# Minibinder mutants against the BACK domain of rat galectin-3-binding protein

The target is the BACK domain of galectin-3-binding protein from Rattus norvegicus.

Target sequence: PLELYEYAQATGDSVLEDLCVQFLAWNFEPLTQAEAWLSVPNALIQALLPKSELAVSSELDLLKAVDQWSTATGASHGDVERLVEQIRFPMMLPQELFELQ

Starting binder sequence: SAAEEAAANRRIAPLELRIRQKALAAHRRAFEERRPSMSPEERGLFEEMIRVQSQIIAFLERNSDVEAPELRRLLEQALSAWNRVMDYVERHR

A model of the two together, with the target as the first chain:
């Protein structure tokens, strides 16, 4: 799936790219455990982290994964802070659900 | 290694604290706005959620050990409280 994302990005296939991002968000936890996680492009992590569908078991696990990624890629502390601020809290208030009906 | 894990925890703890503080502020704001229209059950669920988040923040303000068993218990309580809020909302959509 990561290789397919890179193909979609390289060819400008935005529909395929979006499907890959959504698939990776649904399978986020296995992605963070894979060796390839440490080489995930910045553009992909920026697209993944704001997804409400992001499948993680805890916020702490998510922060650990981001820290591991930033250490491997050399991301600055400021870049990490900006990424973390995009993460939607799973404890968002129910008013968003009320808007959906 | 243990040393690398400790260094990572020191980087993570302030991030966790910041996220929890922002979340609590947002939850308090929305709770105060909605309080007059809430049922007693809904109000109690939100109050419990806010209380547990406050406890997490208080713990993190005193401790940088994100692996502490007490923090793990508080995070589990917070998730449970959040799930009860979401279950209530789903039942009353």
């Amino acid at each position: 799936p990561l290789e397919l994302y890179e193909y979609a990005q390289a060819t400008g296939d935005s529909v395929l790219e979006d499907l890959c991002v959504q698939f990776l968000a649904w399978n986020f936890e296995p992605l963070t455990q894979a060796e390839a996680w440490l080489s995930v492009p910045n553009a992909l992590i920026q697209a993944l982290l704001p997804k409400s569908e992001l499948a993680v078991s805890s916020e702490l696990d998510l922060l650990k994964a981001v820290d591991q990624w930033s250490t491997a890629t050399g991301a600055s502390h400021g870049d990490v802070e900006r990424l973390v601020e995009q993460i939607r809290f799973p404890m968002m208030l129910p008013q968003e659900l009320f808007e959906l009906q | 290694s243990a040393a690398e894990e400790a260094a990572a925890n020191r980087r993570i703890a302030p991030l966790e604290l910041r996220i929890r503080q922002k979340a609590l502020a947002a939850h308090r704001r929305a709770f105060e706005e909605r309080r007059p229209s809430m049922s007693p059950e809904e109000r109690g669920l939100f109050e419990e959620m806010i209380r547990v988040q406050s406890q997490i923040i208080a713990f993190l303000e005193r401790n940088s050990d994100v692996e502490a068993p007490e923090l793990r218990r508080l995070l589990e309580q917070a998730l449970s409280a959040w799930n009860r809020v979401m279950d209530y909302v789903e039942r009353h959509r």

All structures and binding outcomes here are computed predictions, not measurements.

## Tyrosine in place of Arg11

Assessed for binding, the Tyr11 mutant is predicted to bind far less strongly than the running best, the starting design. Arg11, in binder helix 1, forms a salt bridge with target Asp67. Tyrosine lacks the positive charge for that pairing, which may explain why the mutant has no reliable placement.

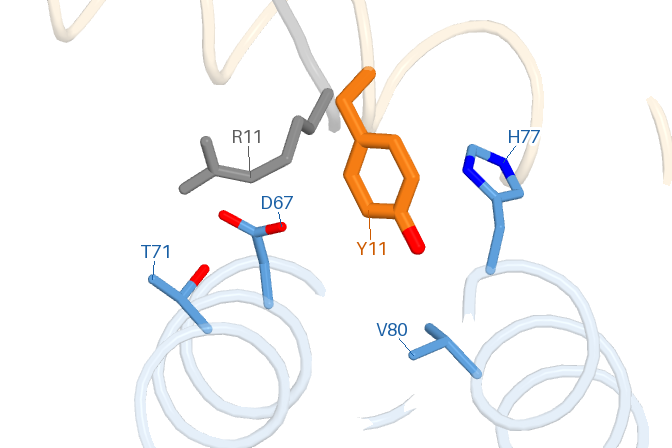
Tyrosine (orange) in place of Arg11 (gray), with target Asp67, Thr71, His77 and Val80 (blue). Each close-up shows one of several predicted models, with close polar atoms joined by dashes; the discussion ignores those that don't recur across predictions.

## Threonine in place of Arg11, asparagine in place of Glu67, glutamine in place of Met86

The predicted effect of these edits is much weaker binding. They remove the charges that pair with target Asp67 and Lys64, and make polar a helix 3 side chain resting on target Leu97. The modelled complex is uncertain, and no single edit can be blamed.

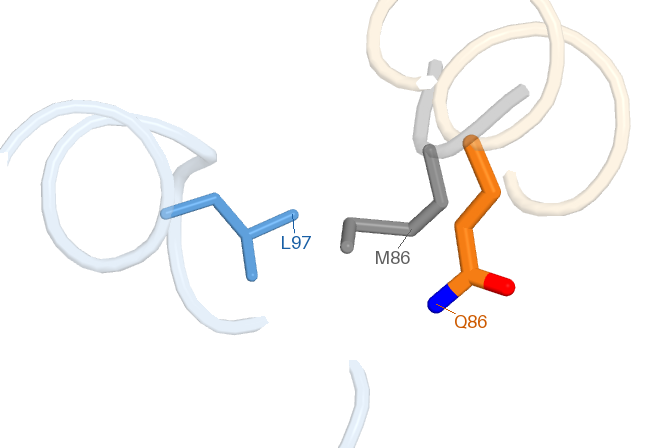
Glutamine in place of Met86, overlaid on the earlier pose, with target Leu97.

## Lysine in place of Ile12, proline in place of Glu67, methionine in place of Arg93

Judged against the running best, this combination confers greatly diminished predicted binding, with no dependable pose. Ile12 in helix 1 lies against target Leu63, Lys64 and Asp67, while loop residue Arg93 only grazes target Leu100. Adding a positive charge near target Lys64 while removing its partner, binder Glu67, plausibly contributes.

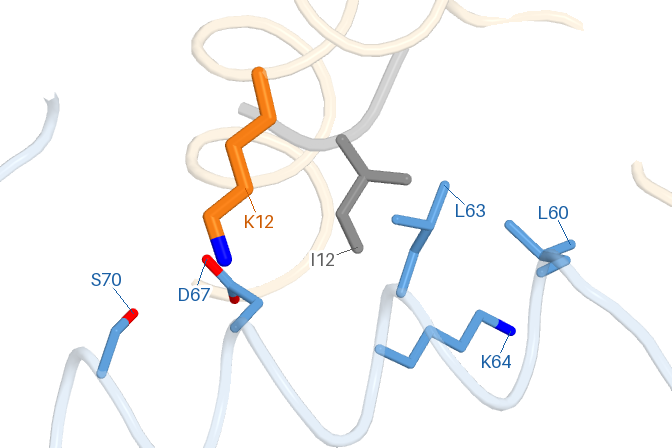
Lysine in place of Ile12, overlaid on the earlier pose, with target Leu63, Lys64 and Asp67.

## Glycine in place of Ile12

Gly12 reads as a large loss for predicted binding. The mutant cannot be placed with confidence, probably because glycine leaves no side chain to cover target Leu63 and also tends to loosen helices.

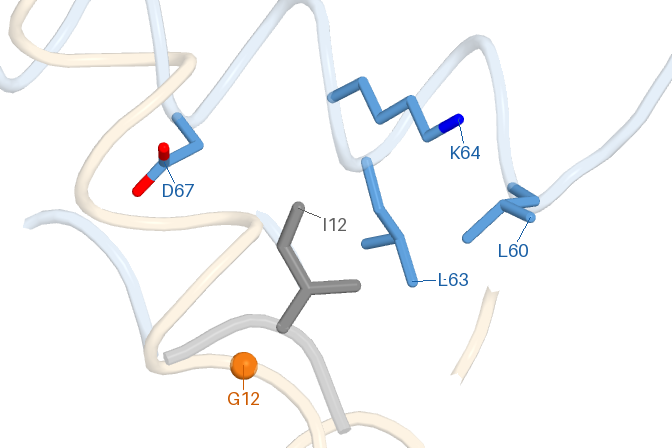
Glycine in place of Ile12, overlaid on the earlier pose, with target Leu60, Leu63, Lys64 and Asp67.

## Valine in place of Arg93

With Val93, computed binding comes out weaker than for the running best, and the pose is uncertain. The binder's terminal arginine only brushes target Leu100, so the contacts do not explain the decline.

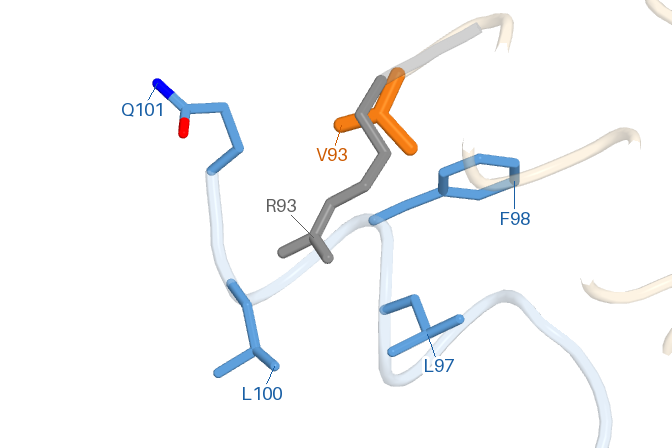
Valine in place of Arg93, overlaid on the earlier pose, with target Leu100 and Gln101.

## Glutamine in place of Arg11, phenylalanine in place of Trp82

This mutant is predicted to bind far less strongly than the running best. Trp82 in helix 3 contacts target Pro90 and Met91 and hydrogen-bonds to the Pro90 backbone. Phenylalanine cannot donate that bond, and glutamine cannot keep the salt bridge to target Asp67. Either loss could underlie the poorly defined complex.

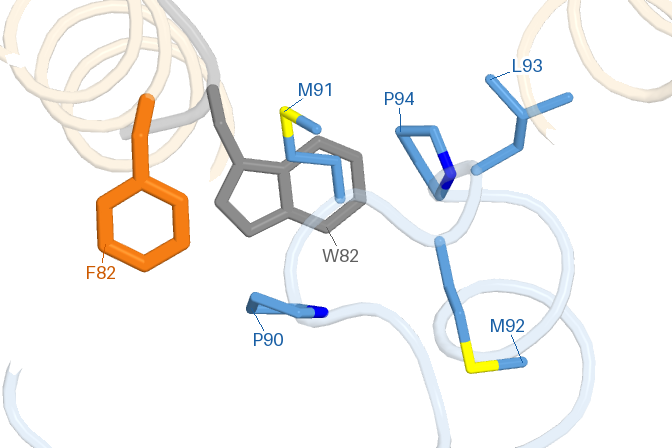
Phenylalanine in place of Trp82, overlaid on the earlier pose, with target Pro90 and Met91.

## Arginine in place of Ile19, isoleucine in place of Val66

The expected effect of this pair is much weaker binding, without a settled pose. Ile19 in helix 1 sits against target Leu63, Val84 and Phe89, and loop residue Val66 against target Leu60. Burying a charge at position 19 seems the likelier cause, though it is not isolated.

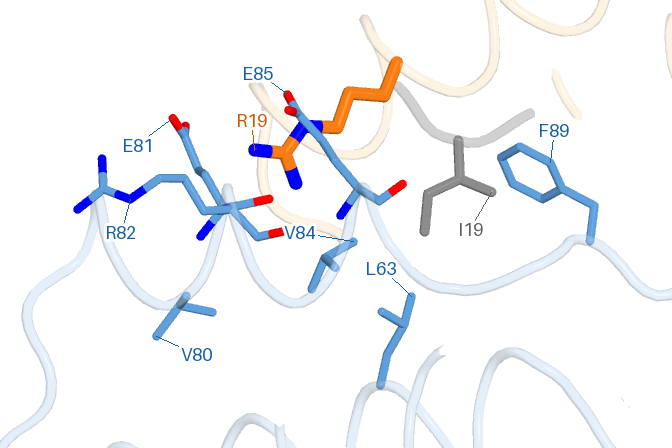
Arginine in place of Ile19, overlaid on the earlier pose, with target Leu63, Val84 and Phe89.

## Tyrosine in place of Arg11, asparagine in place of Ile19, isoleucine in place of Glu42

Relative to the running best, these edits sharply diminish modelled binding and leave the placement unresolved. Tyr11 is already damaging alone, and polar asparagine probably suits the patch around target Val84 poorly. Glu42, in binder helix 2, has no consistent target contact to lose.

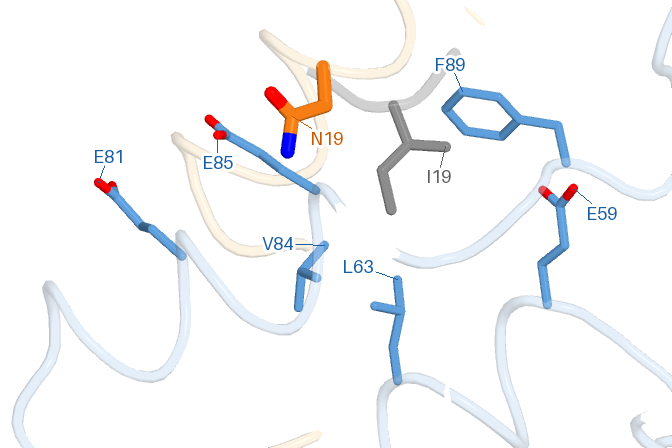
Asparagine in place of Ile19, overlaid on the earlier pose, with target Leu63, Val84 and Phe89.

## Leucine in place of Ile12

Leu12 amounts to a large predicted loss, with no trustworthy pose. Leucine keeps isoleucine's size and hydrophobicity but branches farther from the backbone, suggesting that the surface formed by target Leu63, Lys64 and Asp67 selects for shape.

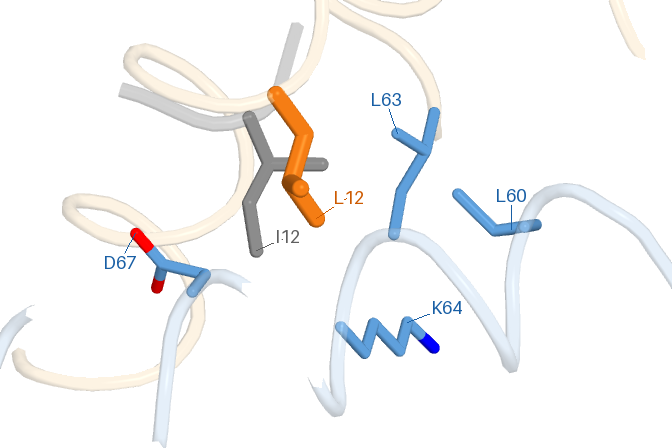
Leucine in place of Ile12, with target Leu60, Leu63, Lys64 and Asp67.

## Leucine in place of Ile12, lysine in place of Arg51

With Leu12 and Lys51, predicted binding comes out far weaker than for the running best. Arg51 in helix 2 makes no lasting target contact, so the leucine is probably enough to account for both the drop and the uncertain pose.

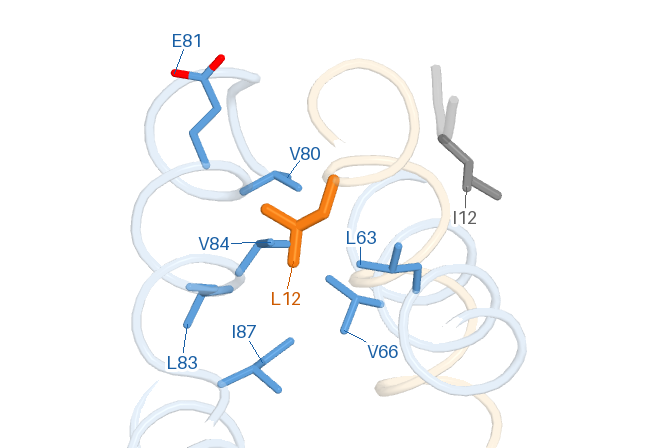
Leucine in place of Ile12, overlaid on the earlier pose, with target Leu63, Val66, Val80 and Val84.

## Glutamate in place of Ile19

The Glu19 mutant is computed to bind far less strongly than the running best, still the starting design. No convincing complex emerges, consistent with the cost of stripping water from a carboxylate among target Leu63, Val84 and Phe89.

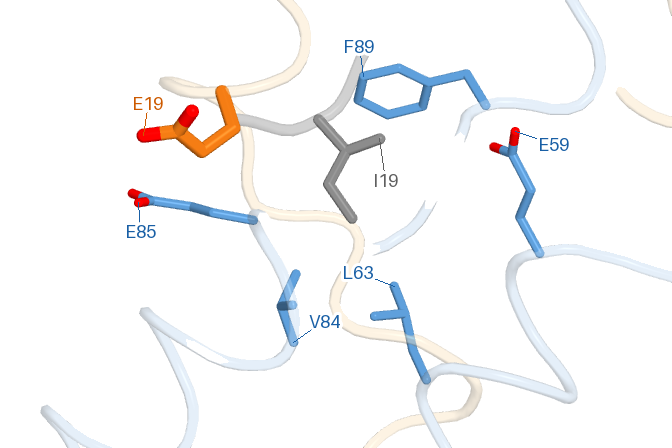
Glutamate in place of Ile19, overlaid on the earlier pose, with target Leu63, Val84 and Phe89.

## Arginine in place of Lys22

The predicted effect of Arg22 is stronger binding. In helix 1, lysine's salt bridge with target Glu85 gives way to packing against target Glu85 and Met92. Binder Leu15 also gains contact with target Leu63, and binder Glu16 and Leu75 with target Leu60. The broader arginine may seat the helix better, and this mutant becomes the running best.

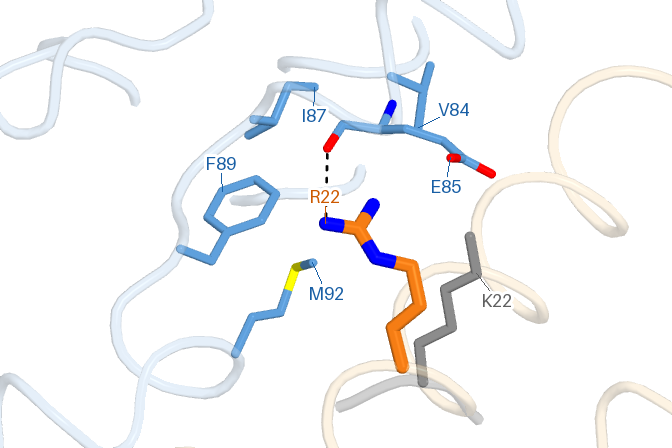
Arginine in place of Lys22, with target Val84, Glu85, Ile87 and Met92.

## Methionine in place of Gln53

Judged against the running best, Met53 confers diminished predicted binding and is not kept. Both side chains at this helix 2 position only skim target Met91. Contacts appear elsewhere with target Phe98 and Gln101, but binder Glu16 and Leu75 leave target Leu60, and binder Arg93 loses a hydrogen bond to the target's Leu100 backbone. The cost may therefore be indirect.

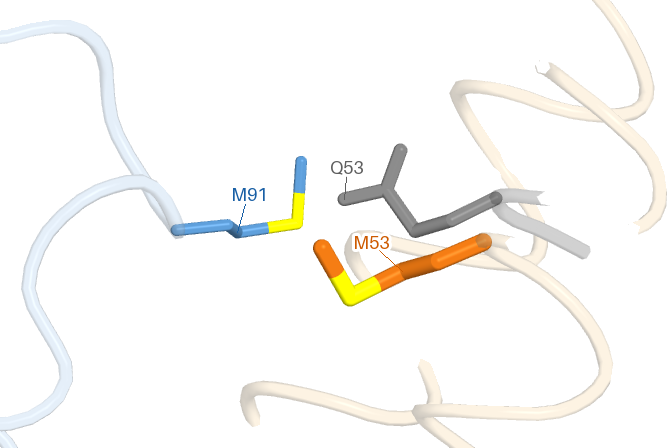
Methionine in place of Gln53, with target Met91.

## Arginine in place of Glu16

Arg16 registers as a large loss for predicted binding. Glu16 in helix 1 lies near the like-charged target Glu59, so reversal looks attractive, yet it leaves the pose unreliable. Glutamate also fits against target Glu59, Leu60 and Leu63, and that fit may matter more than charge.

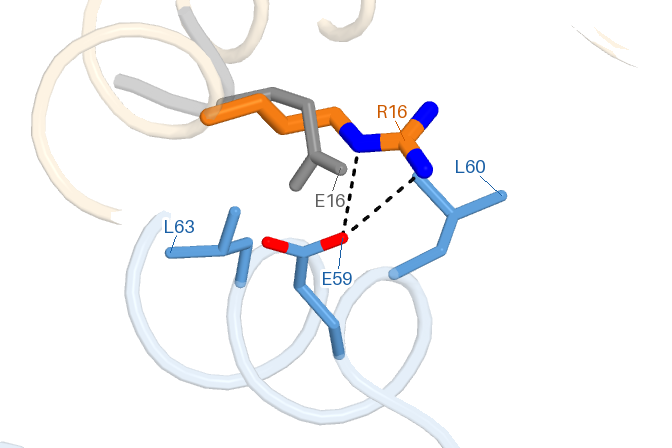
Arginine in place of Glu16, with target Glu59, Leu60 and Leu63.

## Methionine in place of Trp82

With Met82, modelled binding comes out about equal to the running best. Methionine retains target Met91 and exchanges target Pro90 for Pro94, while binder Ala26 and Ala30 lose Pro94 and binder Phe46 loses target Leu97. A flexible hydrophobic side chain apparently suffices here, but Trp82 stays.

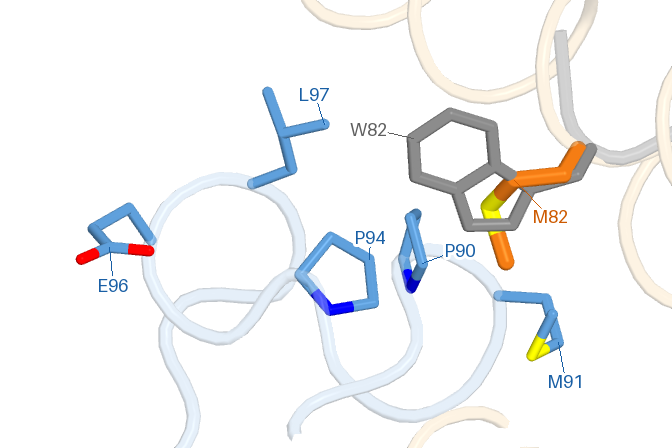
Methionine in place of Trp82, with target Pro90, Met91 and Pro94.

## Isoleucine in place of Ala23, arginine in place of Ser37, histidine in place of Gln53

This mutant is predicted to bind more strongly than the running best, and all three edits carry forward. Ile23 in helix 1 reaches target Met91 as well as Met92, which alanine already touches. Position 37 still lacks a stable contact, and His53 remains marginal to target Met91.

Binder Arg22 gains hydrogen bonds to the backbone of target Val84 and Ile87, and binder Leu79 meets target Met91, although some contacts with target Leu60, Pro94 and Leu97 lapse. Fuller coverage of the methionines is a plausible cause, but no edit is isolated.

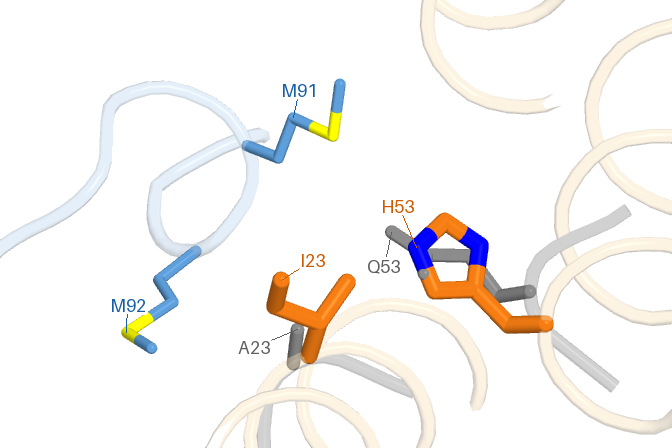
Isoleucine in place of Ala23 and histidine in place of Gln53, with target Met91 and Met92.

## Aspartate in place of Arg11, aspartate in place of Glu16, valine in place of Leu75

The expected effect of these edits is far weaker binding, with no secure placement. Asp11 would face target Asp67 with a like charge. The shorter Asp16 and Val75 may also fall short of target Glu59 and Leu60, which Leu75 in helix 3 scarcely reaches.

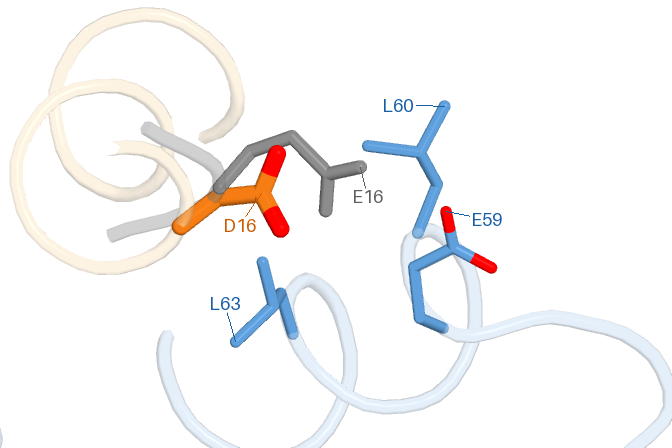
Aspartate in place of Glu16, overlaid on the earlier pose, with target Glu59, Leu60 and Leu63.

## Methionine in place of Ile19, phenylalanine in place of Arg93

Against the running best, this pair confers improved predicted binding and carries forward. Met19 keeps isoleucine's contacts with target Leu63, Val84, Phe89 and Met92 and extends to Glu59. Phe93 rests on target Gln101, replacing a faint contact with Leu100. Binder Ala26 and Ala30 gain target Pro94 and Gln95 respectively, while binder Leu79 loses target Met91 and binder Arg22 nears the like-charged target Arg88. Added packing from either edit could explain the gain.

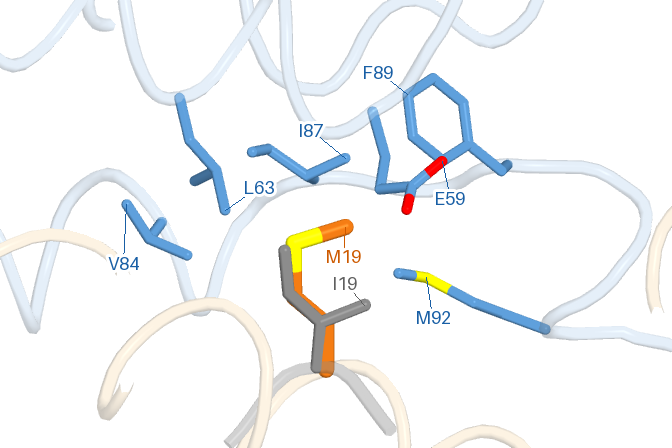
Methionine in place of Ile19, with target Glu59, Leu63, Val84, Phe89 and Met92.

## Leucine in place of Arg11, glutamine in place of Glu16, lysine in place of Met19

Together these edits represent a large predicted loss and leave the pose in doubt. Glutamine removes the like charge beside target Glu59, but any benefit is probably outweighed by losing the bridge to target Asp67 and putting lysine into the hydrophobic patch.

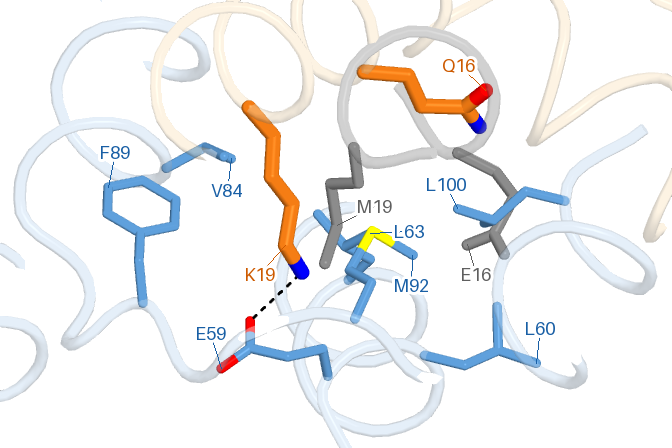
Lysine in place of Met19 and glutamine in place of Glu16, with target Glu59, Leu63, Val84 and Phe89.

## The overall best design and what the predictions favor

The best design carries Met19, Arg22, Ile23, Arg37, His53 and Phe93. It is predicted to bind far more strongly than the start, through a confidently modelled interface.

Final sequence: SAAEEAAANRRIAPLELRMRQRILAAHRRAFEERRPRMSPEERGLFEEMIRVHSQIIAFLERNSDVEAPELRRLLEQALSAWNRVMDYVERHF

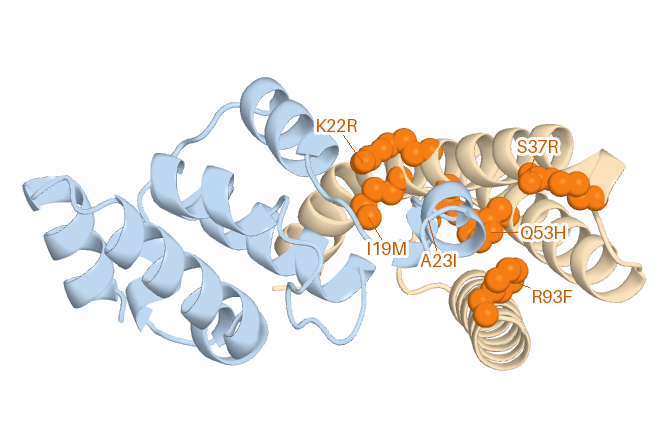
The final complex, with the target pale blue, the binder pale orange and side chains that differ from the start as orange spheres.

The predictions favor a binder whose helix 1 pairs a hydrophobic center with positively charged edges. Binder Ile12, Leu15, Met19 and Ile23 cover the target surface spanning Leu63, Val84, Phe89, Met91 and Met92. Binder Arg11, Arg18 and Arg20 bridge to target Asp67, Glu85 and Glu59 respectively, and Arg22 hydrogen-bonds to the target backbone. Beyond this helix, binder Glu67 pairs with target Lys64, and hydrophobic helix 3 residues cover target Met91, Leu97 and Phe98, with tryptophan or methionine serving at binder position 82.

The predictions disfavor replacing binder Arg11, changing Ile12 even to leucine, putting a charged or polar side chain at position 19, and reversing the charge of Glu16 with arginine. At this site, side-chain shape appears to matter alongside hydrophobicity and charge.